Side-chain changes in a minibinder against a DJ-1/PfpI domain-containing protein

The target is a DJ-1/PfpI domain-containing protein from a Candidatus Beckwithbacteria bacterium, and the sequence may represent one domain of it. The binder is a helical minibinder of 77 residues.

Target sequence: MGSLSGKKVIFILAPANFRDEEYFQPKVVLQSQGAEVLTVAKGDPEEMTGTQGGKARTDAKFADINPETVDGLIFVGGAGASTYFNYKTVHKQIQAFAQANKILGAICIAPSILANADILKGKKVTASESQKENLQAKGAKYQNQAVVVDDNIITANGPEAAIAFGEALAKALVA

Starting binder: NMSKRERRRERRRLFAMANALIRKHNRKKARARSEKDRAKYERLVKLARVIRKELRGELEEVQLRILRQFLEYIARQ

Predicted structure:
């Protein structure tokens, strides 16, 4: 029985142009430890194509995102993730997960989704360098590191950090 | 731009690599002197087994590259 048996995690992908490594690698890490991994995207499409041509399918609806039944909410990067920057529905969900002290993860440009939900003031985070100014404007403490863990907030700076991101998520989910 | 034949050859190669890594890390687990190290090697074996399962399907070039990167990571542990 894996260390994440009984844990449920939702990955949020852009409906188009998610970054392949940032989804597939952390998903495999979490699954290998027994987590239930569900995938959603804005608009509840059946299938999404990553920037590198990889295919992903939704297996839950965006409305199913609920901190009462979900242990972690994970935002995948890629150019398409900017569709969530000003998406108020997902900001309210992020705020609910933060209030419930549930795991919130974001990689590459996706940490700006968390920042724009106003839950990163004073938090240590990383992201793609392109997002540094936005994170700082939202009061986050940007760290130039591959992966940063601050309590329930796990962030990573891009596709080369995707395995380490998954490992940090797994560790946080055990607790 | 890998052809279908090239993808099948790479898939077979990675499947063999996953098997070798499972054997390697199971041996490391058997020889480990601490519970921390045994848990590490068991985690790596489980990871390689999930990757091996993924390799049984038809995969696009990007998926093969991503799984190769994973196996290379496991090999360095």
């Amino acid at each position: 029985m894996g260390s994440l048996s009984g844990k449920k995690v939702i990955f949020i992908l852009a409906p188009a142009n998610f970054r392949d490594e940032e989804y597939f690698q952390p998903k495999v890490v979490l699954q290998s430890q027994g987590a239930e991994v569900l995938t959603v995207a804005k608009g509840d499409p059946e299938e999404m194509t990553g920037t590198q041509g990889g295919k992903a399918r939704t297996d839950a609806k965006f409305a199913d995102i609920n901190p009462e039944t979900v242990d972690g909410l994970i935002f995948v990067g890629g150019a398409g993730a900017s569709t969530y920057f000003n998406y108020k529905t997902v900001h309210k969900q992020i705020q609910a997960f933060a209030q419930a002290n549930k795991i919130l993860g974001a990689i590459c440009i996706a940490p700006s989704i968390l920042a724009n939900a106003d839950i990163l003031k004073g938090k240590k985070v990383t992201a793609s360098e392109s997002q540094k100014e936005n994170l700082q404007a939202k009061g986050a403490k940007y760290q130039n590191q591959a992966v940063v863990v601050d309590d329930n907030i796990i962030t990573a700076n891009g596709p080369e950090a995707a395995i380490a991101f998954g490992e940090a998520l797994a560790k946080a989910l055990v607790a | 731009n890998m052809s279908k034949r090239e993808r099948r050859r790479e898939r077979r190669r990675l499947f063999a690599m996953a098997n070798a890594l499972i054997r390697k890390h199971n041996r490391k687990k058997a020889r480990a002197r601490s519970e921390k190290d045994r848990a590490k090697y068991e985690r790596l074996v489980k990871l390689a087994r999930v990757i091996r399962k993924e390799l049984r399907g038809e995969l696009e070039e990007v998926q093969l590259r991503i799984l190769r990167q994973f196996l290379e990571y496991i090999a360095r542990q």

The site centers on a helical stretch of the target from D20 to Q33, flanked by Q52 to K55 and by helical I163 and E167. The binder meets it with L47 and V50 from its second helix and V62, R65, I66, F70 and Y73 from its third. All structures and binding effects here are computed by a model, with none measured.

The first variant, I66N, ranks far lower than the starting design. The binder's I66 lies against target D20, E21, F24 and Q25, while asparagine keeps only a hydrogen bond to Q25. The salt bridge from binder R65 to target E21 also disappears. A polar link seems a poor substitute for the surface isoleucine covers.

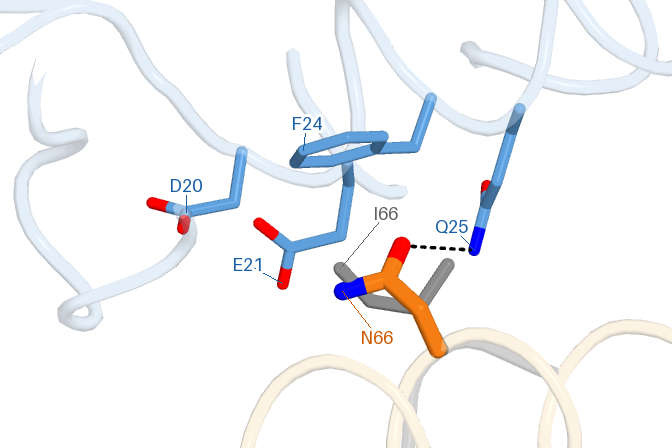
I66N beside target D20, E21, F24 and Q25, with the old side chain gray, the new one orange and target residues blue. Each close-up shows one of several predicted models, with close polar atoms joined by dashes; the text goes by what most predictions agree on, which may be fewer bonds.

F70K is predicted to destabilize the complex greatly. The phenylalanine rests on target Q25, V28, V29 and I163, a largely nonpolar patch where burying a charge would probably be costly. The model cannot place this variant reliably, so that explanation rests on the old contacts alone.

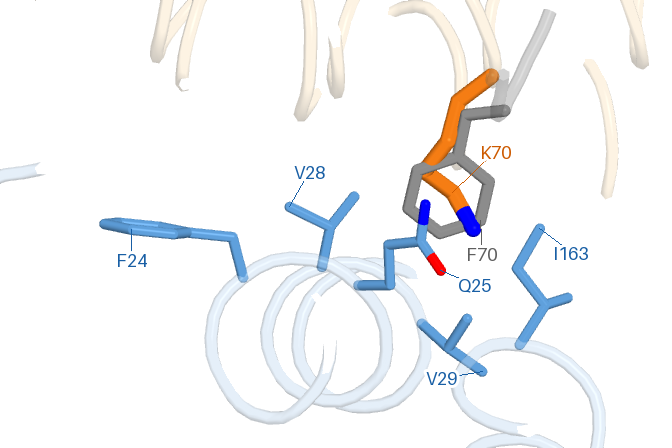
F70K with target F24, Q25, V28, V29 and I163.

Together, I51E and R65Y come out far behind in the prediction. Binder I51 only grazes target V28, and R65 pairs with target E21. The changes put an acid near a nonpolar residue and remove a charge pair, but without a dependable pose neither can be singled out.

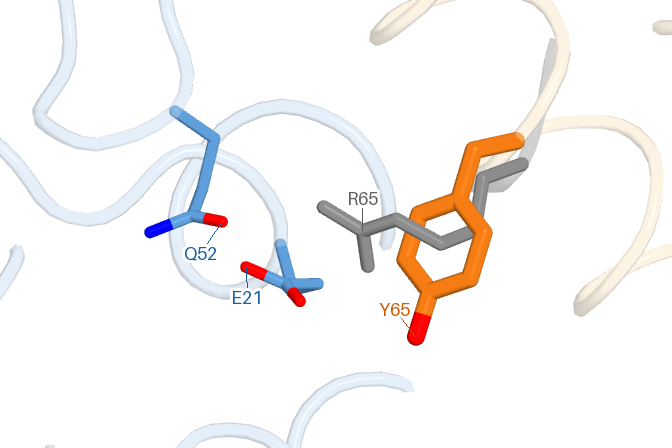
R65Y with target E21 and Q52.

With V62H and I66S, predicted binding is much weaker. Histidine hydrogen-bonds to the target backbone at Q52 and G54, but serine reduces the broad contact of I66 to a hydrogen bond with Q25. The binder's R65 salt bridge and Y73 hydrogen bond go too. The resemblance to I66N suggests serine contributes, though it is not tested alone.

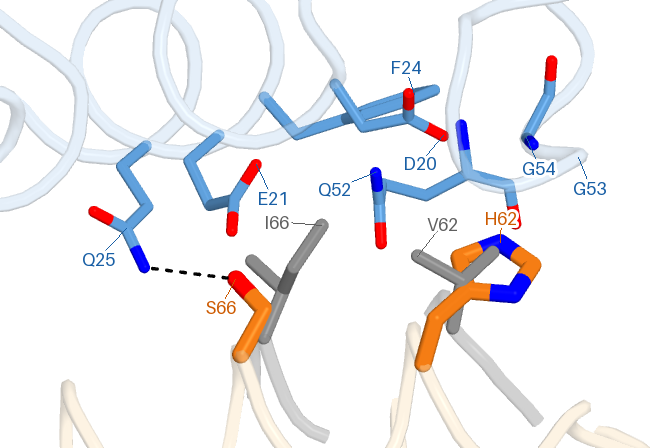
V62H and I66S with target D20, E21, F24, Q25, Q52, G53 and G54.

The combination L47F, F70Y and Y73M ranks lower. Both new rings lose target V29, although Y70 hydrogen-bonds to the backbone of Q25, and methionine holds neither of the old contacts with target I163 and E167. Binder V50 also leaves target V28. New contacts from binder K46 and E60 apparently do not make up for this thinner nonpolar coverage.

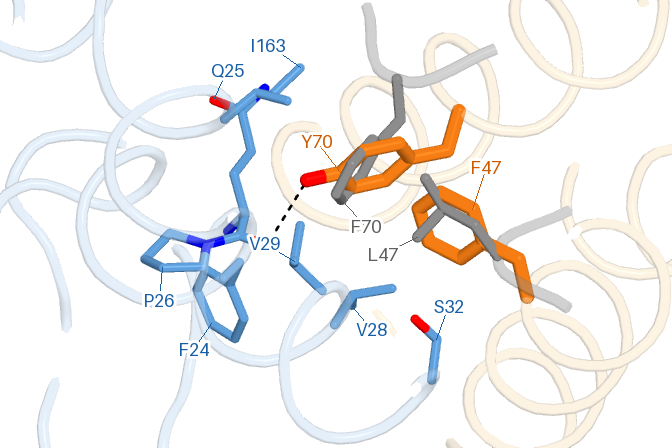
F70Y and L47F with target F24, Q25, P26, V28, V29, S32 and I163.

I66F on its own ranks far lower. The ring still touches target D20, E21 and F24 and reaches Q52, but it loses Q25, including the hydrogen bond from the binder's backbone. Being hydrophobic is evidently not enough here, and the shape of isoleucine probably matters.

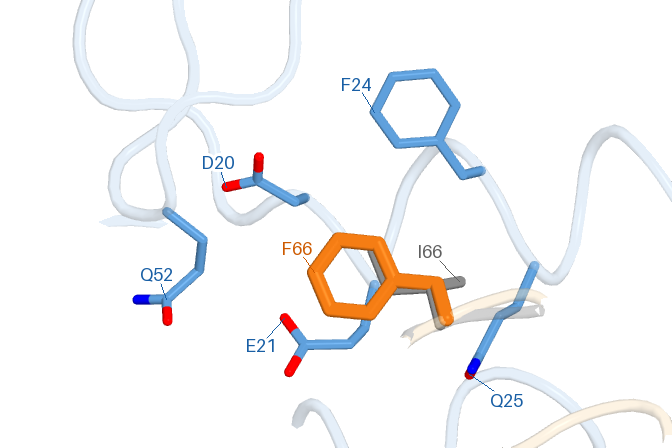
I66F with target D20, E21, F24, Q25 and Q52.

Y73H comes out ahead in the prediction and becomes the running best. Histidine stays against target I163 while giving up the tyrosine's hydrogen bond to E167. Elsewhere, binder I51 settles onto target V28, E60 onto K55 and Q63 onto G54. The smaller ring may let the binder seat more closely along the site.

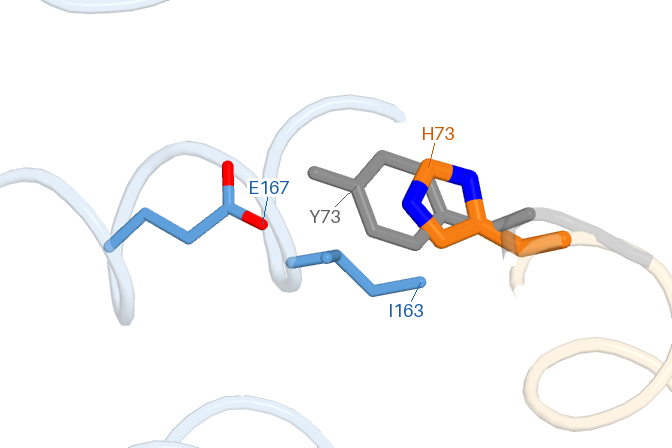
Y73H with target I163 and E167.

Adding K46A and Q63V is predicted to stabilize the complex, and both are carried forward. Alanine keeps the lysine's contact with target S32. Valine remains on target F24 but drops the glutamine's contact with G54 and its hydrogen bond to the K55 backbone, which binder E60 now bonds to instead. A compact nonpolar group plausibly suits F24, though the gain belongs to the pair.

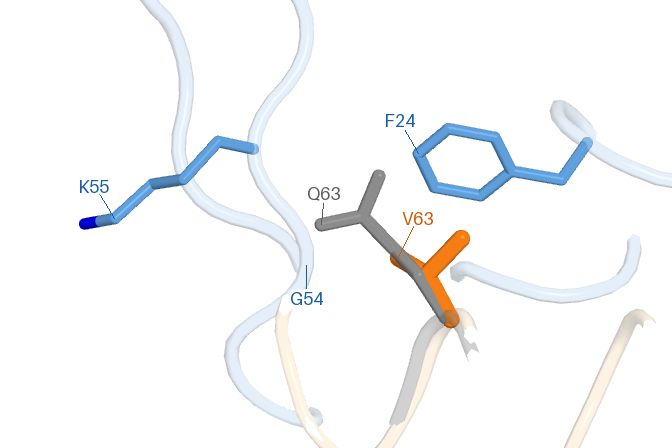
Q63V with target F24, G54 and K55.

F70Y, this time alone, ranks about level with the running best and is not kept. Tyrosine covers the same target residues, Q25, V28, V29 and I163, and the backbone of binder I66 regains a hydrogen bond to Q25. The patch appears to tolerate the hydroxyl without rewarding it.

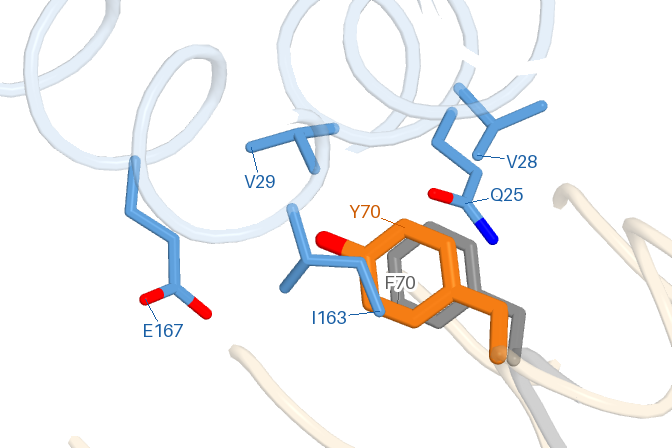
F70Y with target Q25, V28, V29, I163 and E167.

Predicted binding is weaker with K24R and A46L. Binder position 24, in the first helix, has no lasting contact either way, and leucine touches target S32 just as alanine does. The losses lie elsewhere, in the salt bridge from binder E54 to target K27 and the E60 hydrogen bond to target K55. The changed residues' own contacts do not explain the result.

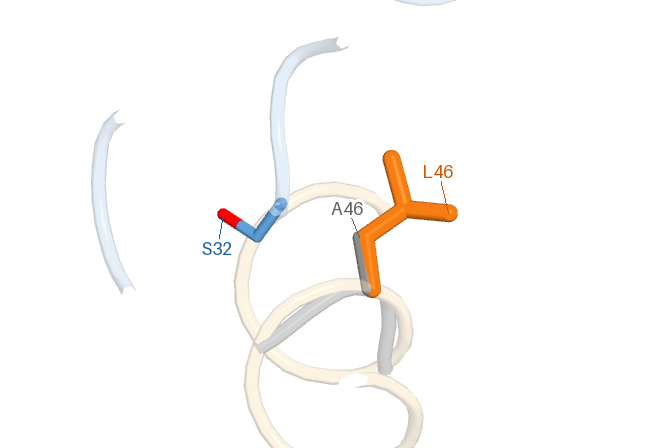
A46L with target S32.

A variant with I51T, E54A and R65Q falls far behind in the prediction. Threonine only brushes target V28, alanine cannot pair with target K27, and glutamine loses the hydrogen bond that R65 now makes to target Q52. Binder Q69 gains a hydrogen bond to target Q25, which seems too little to offset these combined losses.

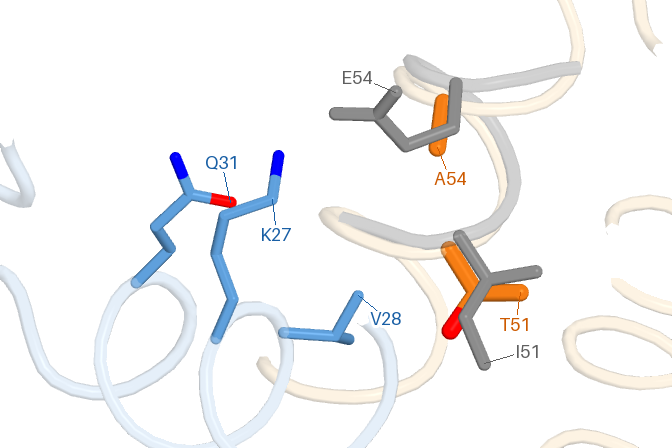
I51T and E54A with target K27, V28 and Q31.

L47Y with F70L leaves predicted binding essentially unchanged, and the running best stands. Tyrosine gives up target V28 but keeps V29 and S32 and hydrogen-bonds to E167. Leucine at 70 covers only target V28 and I163, while binder I66 and Q69 gain hydrogen bonds to Q25. Gains and losses may cancel, and in this setting position 70 need not be aromatic.

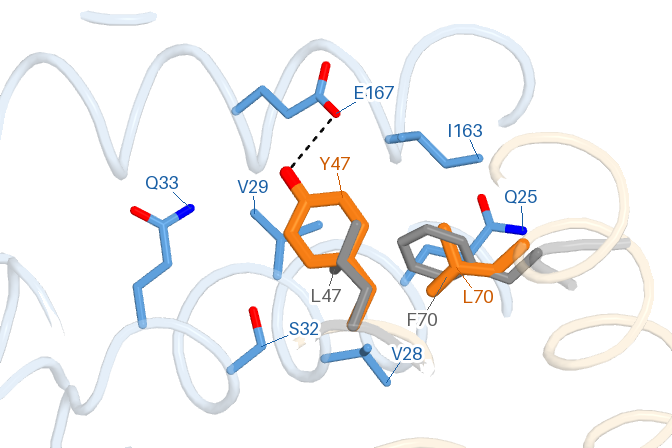
L47Y and F70L with target Q25, V28, V29, S32, Q33, I163 and E167.

The set L47Q, E54D and R65K ranks higher and becomes the running best. Glutamine leaves target V28 and V29, stays on S32 and hydrogen-bonds to E167, while the backbone of binder I66 bonds to target Q25. Aspartate loses the salt bridge to target K27 and lysine the hydrogen bond to Q52, so neither link looks essential. Since both new hydrogen bonds also appear in the preceding variant without benefit, they do not fully explain the gain.

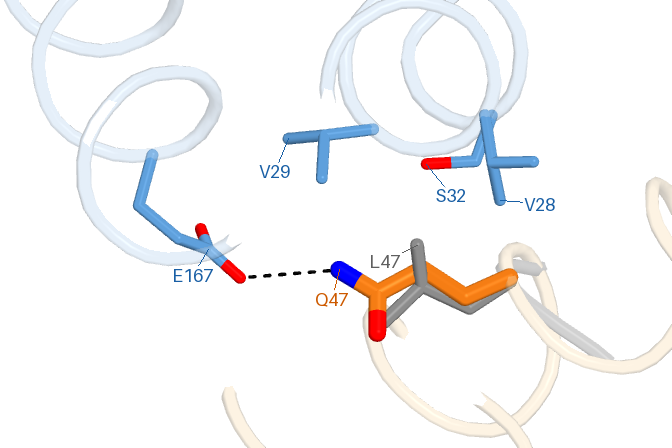
L47Q with target V28, V29, S32 and E167.

A46H, V62Q and H73M are together predicted to destabilize the complex severely. Positions 46 and 73 keep their respective contacts with target S32 and I163. Glutamine at 62 retains target Q52 but loses G53, and binder E60 slips off target G54. A looser fit along this glycine stretch may contribute, but the losses look small for such a drop.

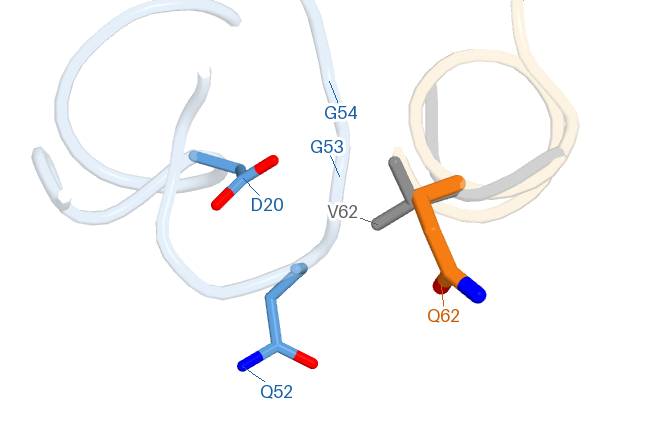
V62Q with target D20, Q52, G53 and G54.

With Q47Y, E60S and I66Y, the design ranks far lower. Y47 keeps the hydrogen bond to target E167 and adds contact with V29. Serine, in the loop before the binder's third helix, loses target K55 and scarcely reaches G54. Y66 shifts toward target Q52 and no longer lies against F24 or Q25, though its backbone hydrogen bond survives. The I66F result makes this ring a likely contributor.

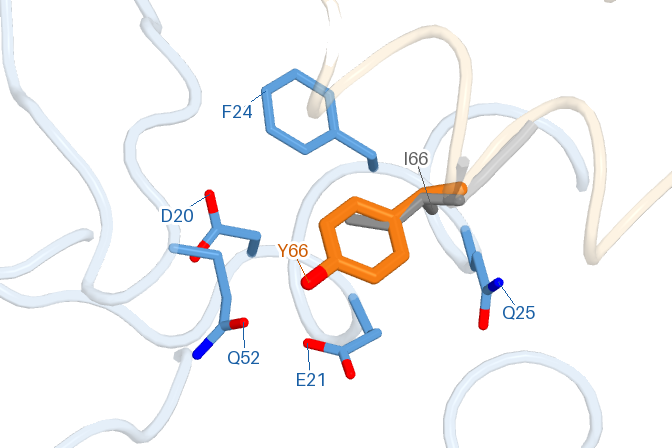
I66Y with target D20, E21, F24, Q25 and Q52.

A46D and E60S make no appreciable difference to the prediction and are not kept. Aspartate still touches target S32. Serine again loses the hydrogen bond to target K55, while binder V62 picks up target D20 and G54, perhaps in compensation. This suggests that E60 is dispensable and that E60S is not the main cause of the previous drop.

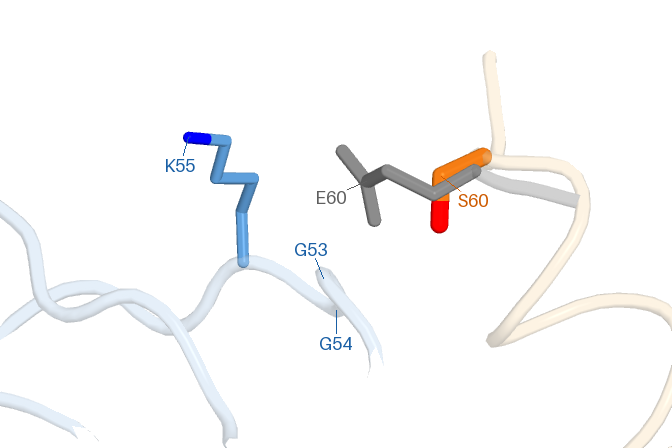
E60S with target G53, G54 and K55.

The best design overall carries K46A, L47Q, E54D, Q63V, R65K and Y73H. It ranks far higher than the start, and its interface is predicted with confidence.

Final binder: NMSKRERRRERRRLFAMANALIRKHNRKKARARSEKDRAKYERLVAQARVIRKDLRGELEEVVLKILRQFLEHIARQ

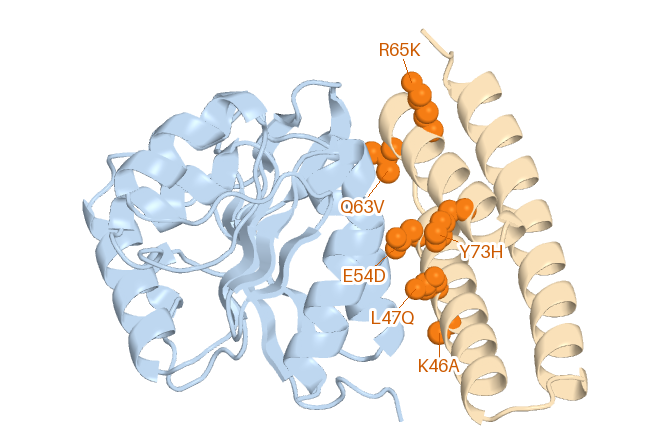
The final complex, with the target pale blue, the binder pale orange and side chains that differ from the start as orange spheres.

The predictions favor an interface built on binder positions 66 and 70. Position 66 wants isoleucine against target D20, E21, F24 and Q25, as every variant with a polar or aromatic replacement ranks far lower. Position 70 wants a sizable uncharged side chain over target V28 and I163. Phenylalanine and tyrosine serve about equally, leucine is tolerated alongside L47Y, and lysine is best avoided.

Around this core, the predictions favor histidine over tyrosine at 73, beside target I163. With less certainty, because these positions change only in groups or not at all, they favor compact nonpolar residues at 50 and 51 on target V28, at 62 by Q52 and G53, and at 63 on F24. The same caution applies to a small residue at 46 by target S32 and glutamine at 47 reaching E167. Salt bridges to target E21 and K27 appear optional, and new hydrogen bonds are not worth pursuing at the expense of the fit at position 66.